Mutating a minibinder against ATP synthase subunit delta

The surface that this minibinder covered on ATP synthase subunit delta from Sphingomonadaceae consisted of a largely hydrophobic face of the C-terminal helix, nearby loops and part of another helix. The 66-residue binder laid two helices against the C-terminal one, while its N-terminal loop reached across the neighboring surface.

Target sequence: MEDGKRVETTGGIQASLSGRYAVALFDLARDGNALDTVATSLGAIKAAIAESADFKGLINNPVLSRDAAGKTIAAVASSMGIDPLTTKFLGVLAENRRLTQLPAIIRAYETLLSNHKGEVRADVTSAHPLDASQLSALQQSLRARVGRDVALDAKVDPAILGGLVVKIGSQMIDSSIRTRLNSLAQAMKG

Starting binder sequence: QPPFPFSPAGLYAFSTPEQRREVRRQLIEVRAMFERLAPGMSPAKRRRVGRRLADLEEVYRQMVAQ

Backbone model:
């Protein structure tokens, strides 16, 4: 037993609270033939969390009442053109004080969708945003490696100084220049 | 097909001038460390590490020539 009681990591999305919300949304979207529509809306929300301090502050505000949060999130969702199912779902999250779980819920939904489509998810970190051509080339290269379609989740970390870090399944490919410099320095000291 | 390669064009596209200067600074430091430590390395280790350092220096040179 690890050091005391700890939630067992099963790889199963349903084991967590955010996973249960994501499954509920996924099932409703699947039943309504809206899986991709909801994914597009969640993508817009994910972008808003990353790019807007006001939106990030809204979902993480501990002193905002459930009513105020619900009204504000509904107004923002309307202005963003978020689909009706996702908009209702955001209202449920606000009512249950779970807006802070939104990033985890989105990640779980994207995993469920990828599994449904038979895709492999790959997390890509680059020093600067990748353009569409770079993403396509990377996706094709990874598909050739794993034999299945690949869904990329790209993020930026300037600290890697250049190159890419790719996590796909349980495998990590780190071609960043930071890692190569560090590895070389360590090899000298050993 | 292999993963997205560690190419000079990719490294240039993925970096700022400030990051490229930091890479140069770190390469200079690692080269200096190599010169200090190399006499104490076995001949095989010296060749292996020396080749890796030279390869990375060449990648940097090609990157900044973009």
């Amino acid at each position: 037993m690890e050091d005391g009681k700890r939630v067992e990591t099963t790889g199963g999305i349903q084991a967590s609270l955010s996973g249960r919300y994501a499954v509920a949304l996924f099932d409703l979207a699947r039943d309504g033939n809206a899986l991709d529509t909801v994914a597009t809306s969640l993508g817009a929300i994910k972008a808003a969390i990353a790019e807007s301090a006001d939106f990030k502050g809204l979902i993480n505000n501990p002193v905002l009442s459930r009513d105020a949060a619900g009204k504000t999130i509904a107004a923002v969702a309307s202005s963003m053109g978020i689909d009706p199912l996702t908009t209702k779902f955001l209202g449920v999250l606000a009512e249950n004080r779970r807006l802070t779980q939104l990033p985890a819920i989105i990640r779980a939904y994207e995993t469920l969708l990828s599994n449904h489509k038979g895709e492999v998810r790959a997390d890509v970190t680059s020093a600067h945003p990748l353009d569409a051509s770079q993403l396509s080339a990377l996706q094709q290269s990874l598909r050739a490696r794993v034999g299945r379609d690949v869904a990329l989740d790209a993020k930026v970390d300037p600290a890697i100084l250049g190159g890419l870090v790719v996590k796909i399944g349980s495998q990590m490919i780190d071609s960043s220049i930071r890692t190569r410099l560090n590895s070389l320095a360590q090899a000298m000291k050993g | 097909q292999p993963p997205f390669p560690f190419s000079p064009a990719g490294l240039y596209a993925f970096s700022t001038p400030e990051q490229r200067r930091e890479v140069r600074r770190q390469l200079i430091e690692v080269r200096a460390m190599f010169e200090r430590l190399a006499p104490g390395m076995s001949p095989a280790k010296r060749r292996r590490v020396g080749r890796r350092l030279a390869d990375l220096e060449e990648v940097y040179r090609q990157m900044v020539a973009q």

All structures and effects on binding were computed with a model, not measured. Each trial made one or two mutations in the incumbent, the best binder up to that point, and only a variant that outranked it had its mutations carried forward.

Trial 1 set L27N against the starting design, and predicted binding was a tie. In the binder's first helix, L27 had rested on target L181, which the polar asparagine only grazed. Binder F4 meanwhile gained contacts with target L142, R145 and I173, possibly offsetting the loss.

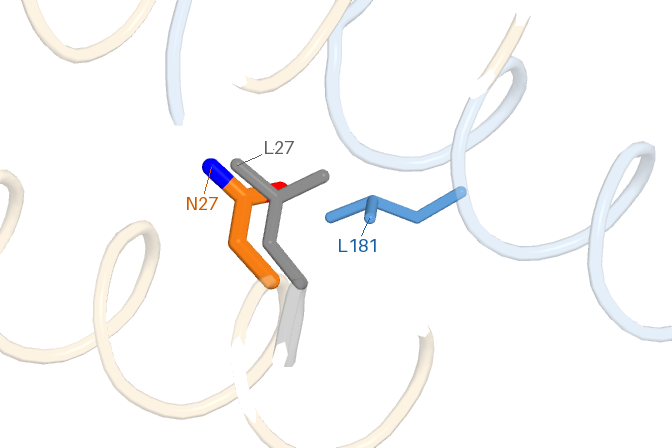
L27N beside target L181, with the old side chain in gray, the new one in orange and the target in blue. Each close-up shows one of several predicted models, with close polar atoms joined by dashes; a bond that most other predictions lack is treated as absent in the text.

Trial 2 evaluated V23W with M33F, and the result was a looser predicted binder than the incumbent. In the first helix, V23 had touched target L161 and I177, and M33 target M188 and K189. The larger rings may have fitted poorly, but the variant could not be placed reliably enough to tell.

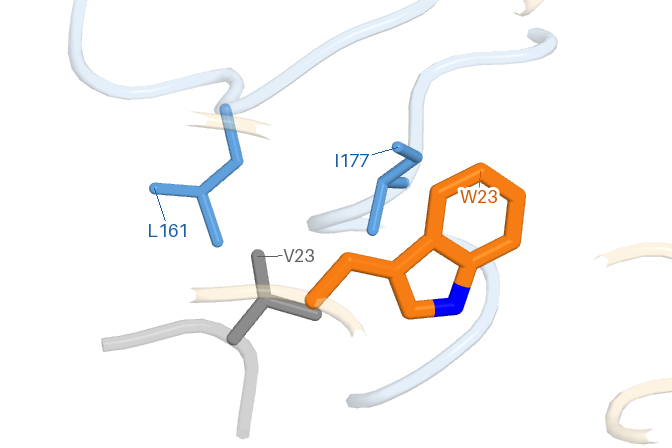
V23W with target L161 and I177.

With Q26Y, in trial 3, affinity was expected to stay about the same. The tyrosine kept this first-helix position's contact with target L181, reached R178 and hydrogen bonded to N182. A richer set of contacts did not by itself make a better design.

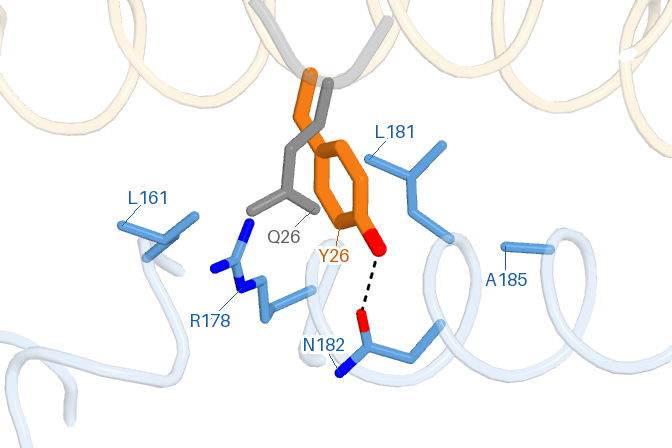
Q26Y among target L161, R178, L181, N182 and A185.

Against the incumbent, the E22Y and L53V variant of trial 4 tied on predicted affinity. Binder position 22 still touched target L161, and position 53, in the second helix, still touched target L184. Keeping those partners may explain the tolerance, although the binder's loop also rearranged its contacts.

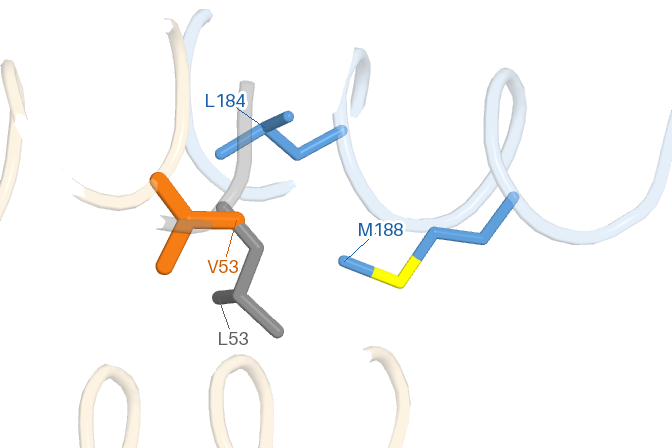
L53V with target L184 and M188.

Trial 5 matched Q26M and R52T against the incumbent, and modelled binding came out even. Methionine lay against target L181 as glutamine had. In the second helix, threonine retained the contact with target L184 but gave up arginine's hydrogen bond to target S183, suggesting that this bond was dispensable here.

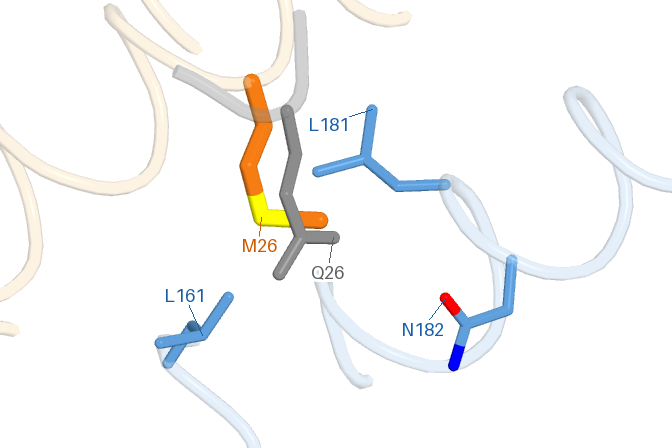
Q26M near target L161, L181 and N182.

The mutation in trial 6 was L27Y, and the binder was predicted to hold about as tightly as the incumbent. Like asparagine before it, tyrosine made only glancing contact with target L181, while the binder's loop found new partners. With such different replacements tolerated, leucine seemed inessential at this position.

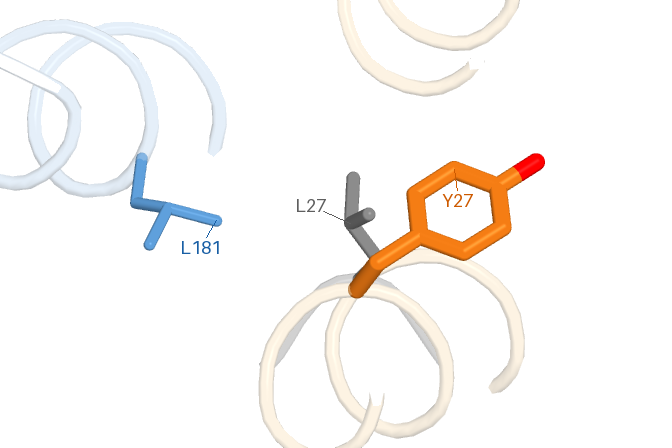
L27Y beside target L181.

With V30L, in trial 7, predicted affinity rose sharply. Valine in the first helix had touched target L184 and M188, whereas leucine lay against L181, A185 and M188, on successive turns of the target helix. Leucine reaches farther than valine and generally suits a helix better, so it probably filled this hydrophobic stretch more snugly. The binder's loop also shifted, bringing F6 onto target L138 and S141 and L11 onto target L164. This variant became the incumbent.

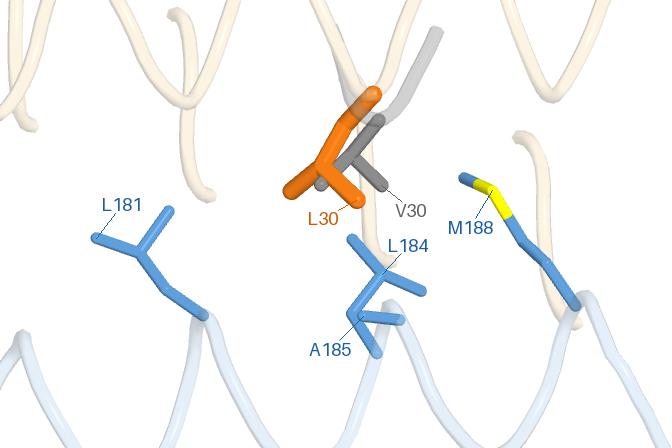
V30L with target L181, L184, A185 and M188.

Against that incumbent, the P5K and F34V variant of trial 8 lost heavily on predicted affinity. Loop position 5 had no steady target contact with either residue. At position 34 in the first helix, valine still met target M188 but offered less surface than phenylalanine, and binder T16 and Q19 lost hydrogen bonds to target H128 and P158, respectively. Poorer packing or a more flexible loop without proline could have been responsible.

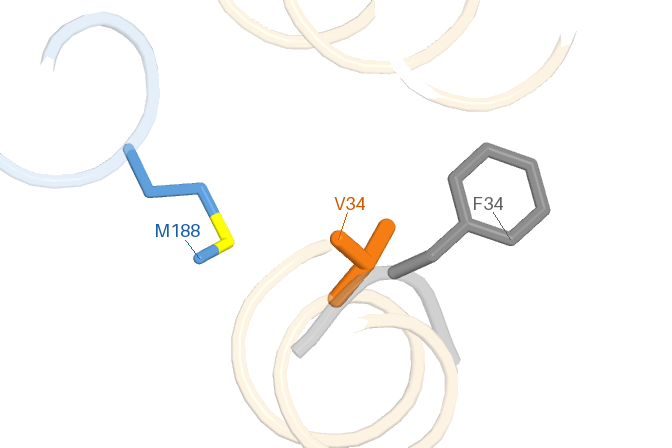
F34V beside target M188.

Trial 9 compared Q19D with the incumbent, and the predicted advantage went to the incumbent. Early in the first helix, glutamine had hydrogen bonded to target H128 and to the backbone of A127 and P158. Aspartate kept only the contact with target L161. Being shorter, negatively charged and unable to donate a side-chain hydrogen bond, it was probably a poor partner for those loops.

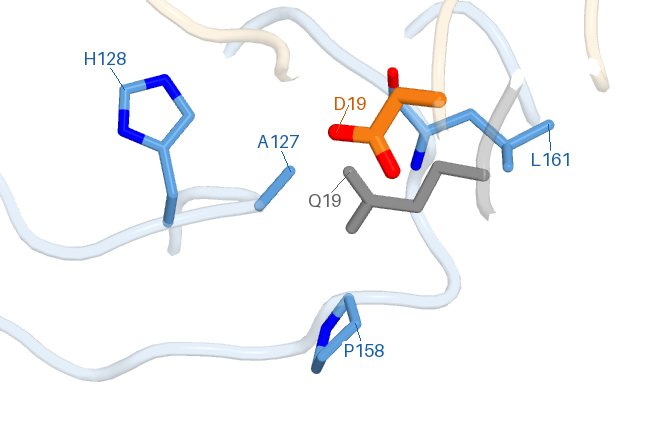
Q19D among target A127, H128, P158 and L161.

Trial 10 examined S15L with K45L, which gave a far looser predicted binder. Loop residue S15 had only brushed target H128, while K45 in the second helix had hydrogen bonded to the backbone of target A187 and G190. Lysine suits the exposed carbonyls at a helix's end, and leucine's side chain cannot bond to them. That was a plausible cause, but the variant had no dependable modelled placement and neither mutation was tried alone.

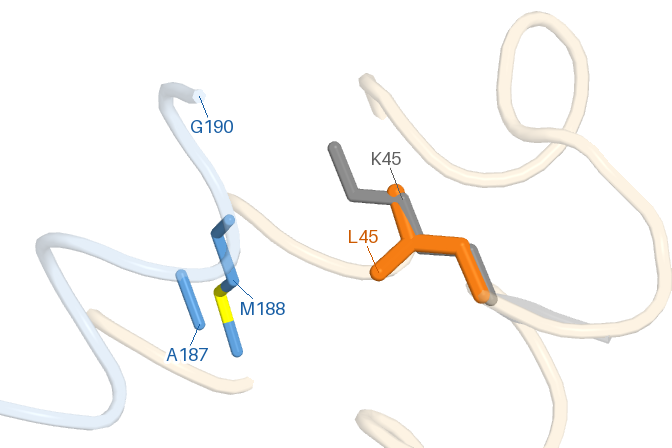
K45L, overlaid on the incumbent's pose, with target A187, M188 and G190.

With F34I, in trial 11, affinity was expected to fall. Isoleucine still touched target M188, but binder L30 lost its contact with target L181, and binder T16 its backbone hydrogen bond to target H128. This single mutation suggested that hydrophobicity was not enough at position 34, where the ring may have helped seat the neighboring residues.

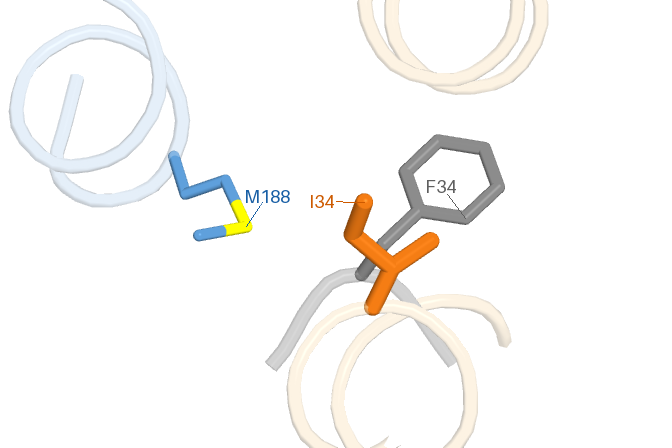
F34I beside target M188.

Against the incumbent, the F6R and V59E variant of trial 12 drew level on predicted affinity. Loop residue F6 had lain against target L138, S141 and L142, whereas arginine merely skimmed S175. In the second helix, position 59 exchanged a hydrophobic contact with target I177 for a salt bridge to R180. A loss and a gain may have canceled, or both may have mattered little.

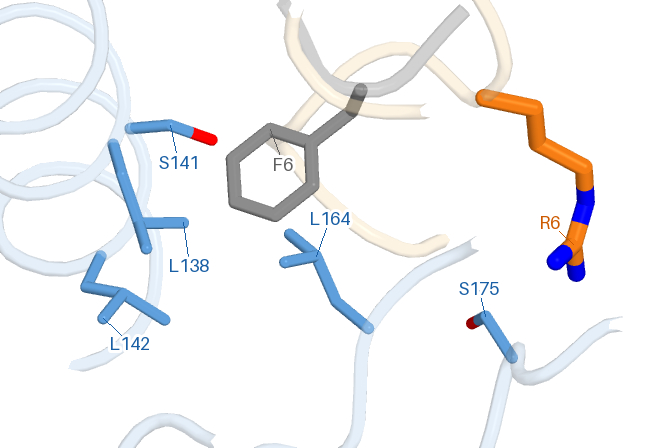
F6R with target L138, S141, L142, L164 and S175.

Trial 13 put Y12L and L30A against the incumbent, and computed binding favored the incumbent by a wide margin. Loop residue Y12 had touched target I177 and hydrogen bonded to R180, but leucine found no steady partner. Alanine at position 30 scarcely reached target L184 and M188. The result agreed with a need for reach at position 30, though losing the tyrosine could also have contributed.

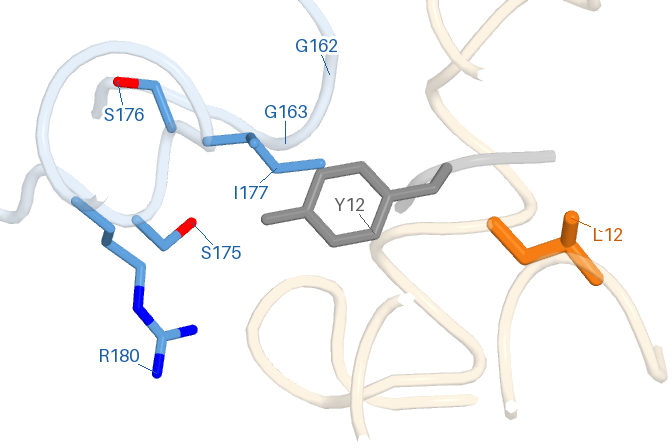
Y12L near target G162, G163, I177 and R180.

Trial 14 evaluated F14N with V49N, and the result was a tighter predicted binder. In the loop, N14 kept the contact with target H128 and added a backbone hydrogen bond to it. In the second helix, N49 touched target L184 as well as M188. Binder L11 and V23 gained contacts with target G163 and I177, respectively, although binder Y12, T16 and K45 lost hydrogen bonds. The contacts did not clearly explain the gain or assign it to either mutation. Both joined V30L in the new incumbent.

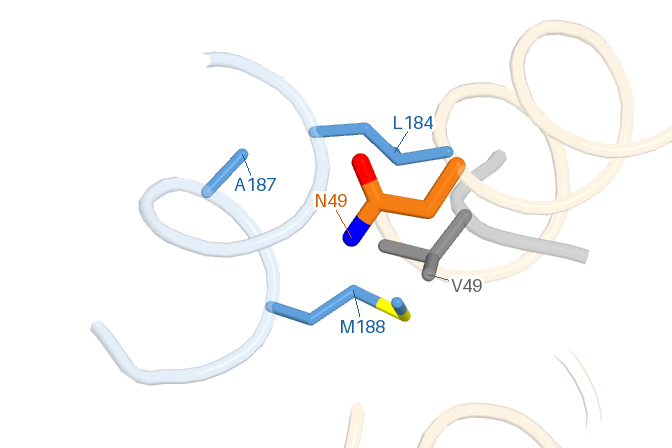
V49N with target L184, A187 and M188.

With N14L and L37F, in trial 15, predicted affinity decreased. Leucine at position 14 preserved both the contact and the backbone hydrogen bond with target H128. In the first helix, however, F37 hardly reached target M188, where L37 had rested, and binder L30 and N49 lost that partner too. The larger ring may have disturbed the cluster around the methionine, though its effect was not isolated.

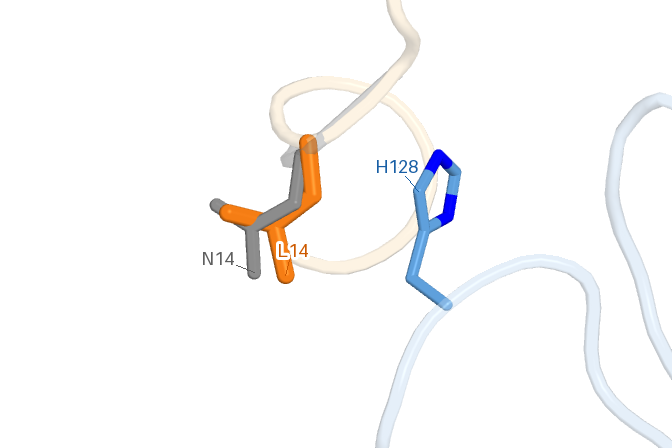
N14L beside target H128.

Against the incumbent, the Q19F and F34L variant of trial 16 lost badly on modelled affinity. F19 touched target L161, G162 and I177 but gave up glutamine's hydrogen bonds to H128 and the P158 backbone. L34 still met target M188, now without a ring. Given the earlier single mutations at these positions, both changes could have been costly.

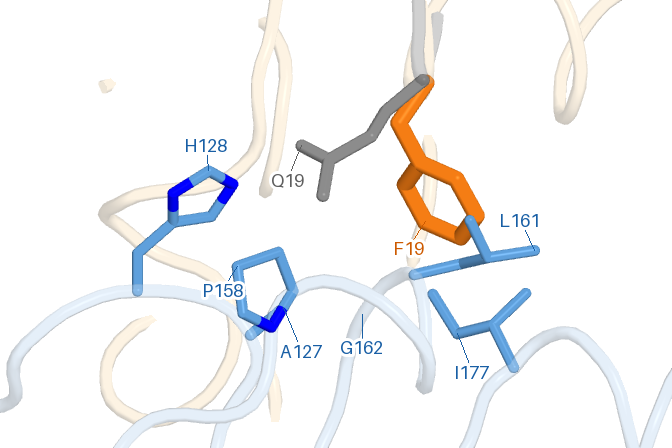
Q19F among target H128, P158, L161, G162 and I177.

Trial 17 weighed Q1V and L56Y against the incumbent, and the predicted advantage lay strongly with the incumbent. Position 1 had no steady target contact before or after. In the second helix, tyrosine kept leucine's contacts with target R180 and L181 and added L184, yet binder F4, V23 and L27 lost their contacts with target L142, I177 and L181, respectively. The bulkier side chain may have wedged the surfaces apart, although a role for Q1V could not be excluded.

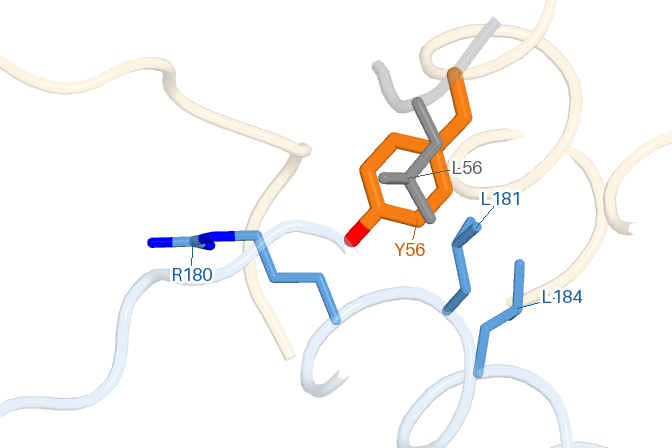
L56Y with target R180, L181 and L184.

The best design overall was the variant from trial 14, which carried F14N, V30L and V49N and was predicted to bind far better than the start.

Its sequence: QPPFPFSPAGLYANSTPEQRREVRRQLIELRAMFERLAPGMSPAKRRRNGRRLADLEEVYRQMVAQ

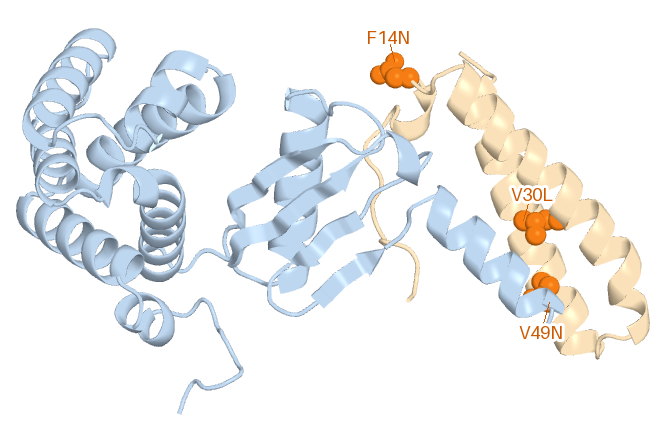
The whole final complex, with the target in pale blue, the binder in pale orange and the side chains that differ from the start as orange spheres.

For this target, the predictions favored closely fitted hydrophobic side chains along L181, L184, A185 and M188 of its C-terminal helix. The clearest preferences were for leucine at binder position 30 and phenylalanine at 34, with paired mutations also pointing to leucine at 37 and 56. At the edges, the predictions favored hydrogen bonding from binder Q19 to target H128 and the P158 backbone and, less certainly, from binder K45 to the end of the target helix. Asparagines at binder positions 14 and 49 were favored as a pair, while positions 26 and 27 tolerated varied chemistry.

The predictions argued against shrinking binder residues 30 or 34 and against removing the hydrogen bond donor at 19. On the weaker evidence of paired mutations, they also argued against bulky aromatic rings at binder positions 23, 33, 37 and 56, even where a ring added a contact of its own.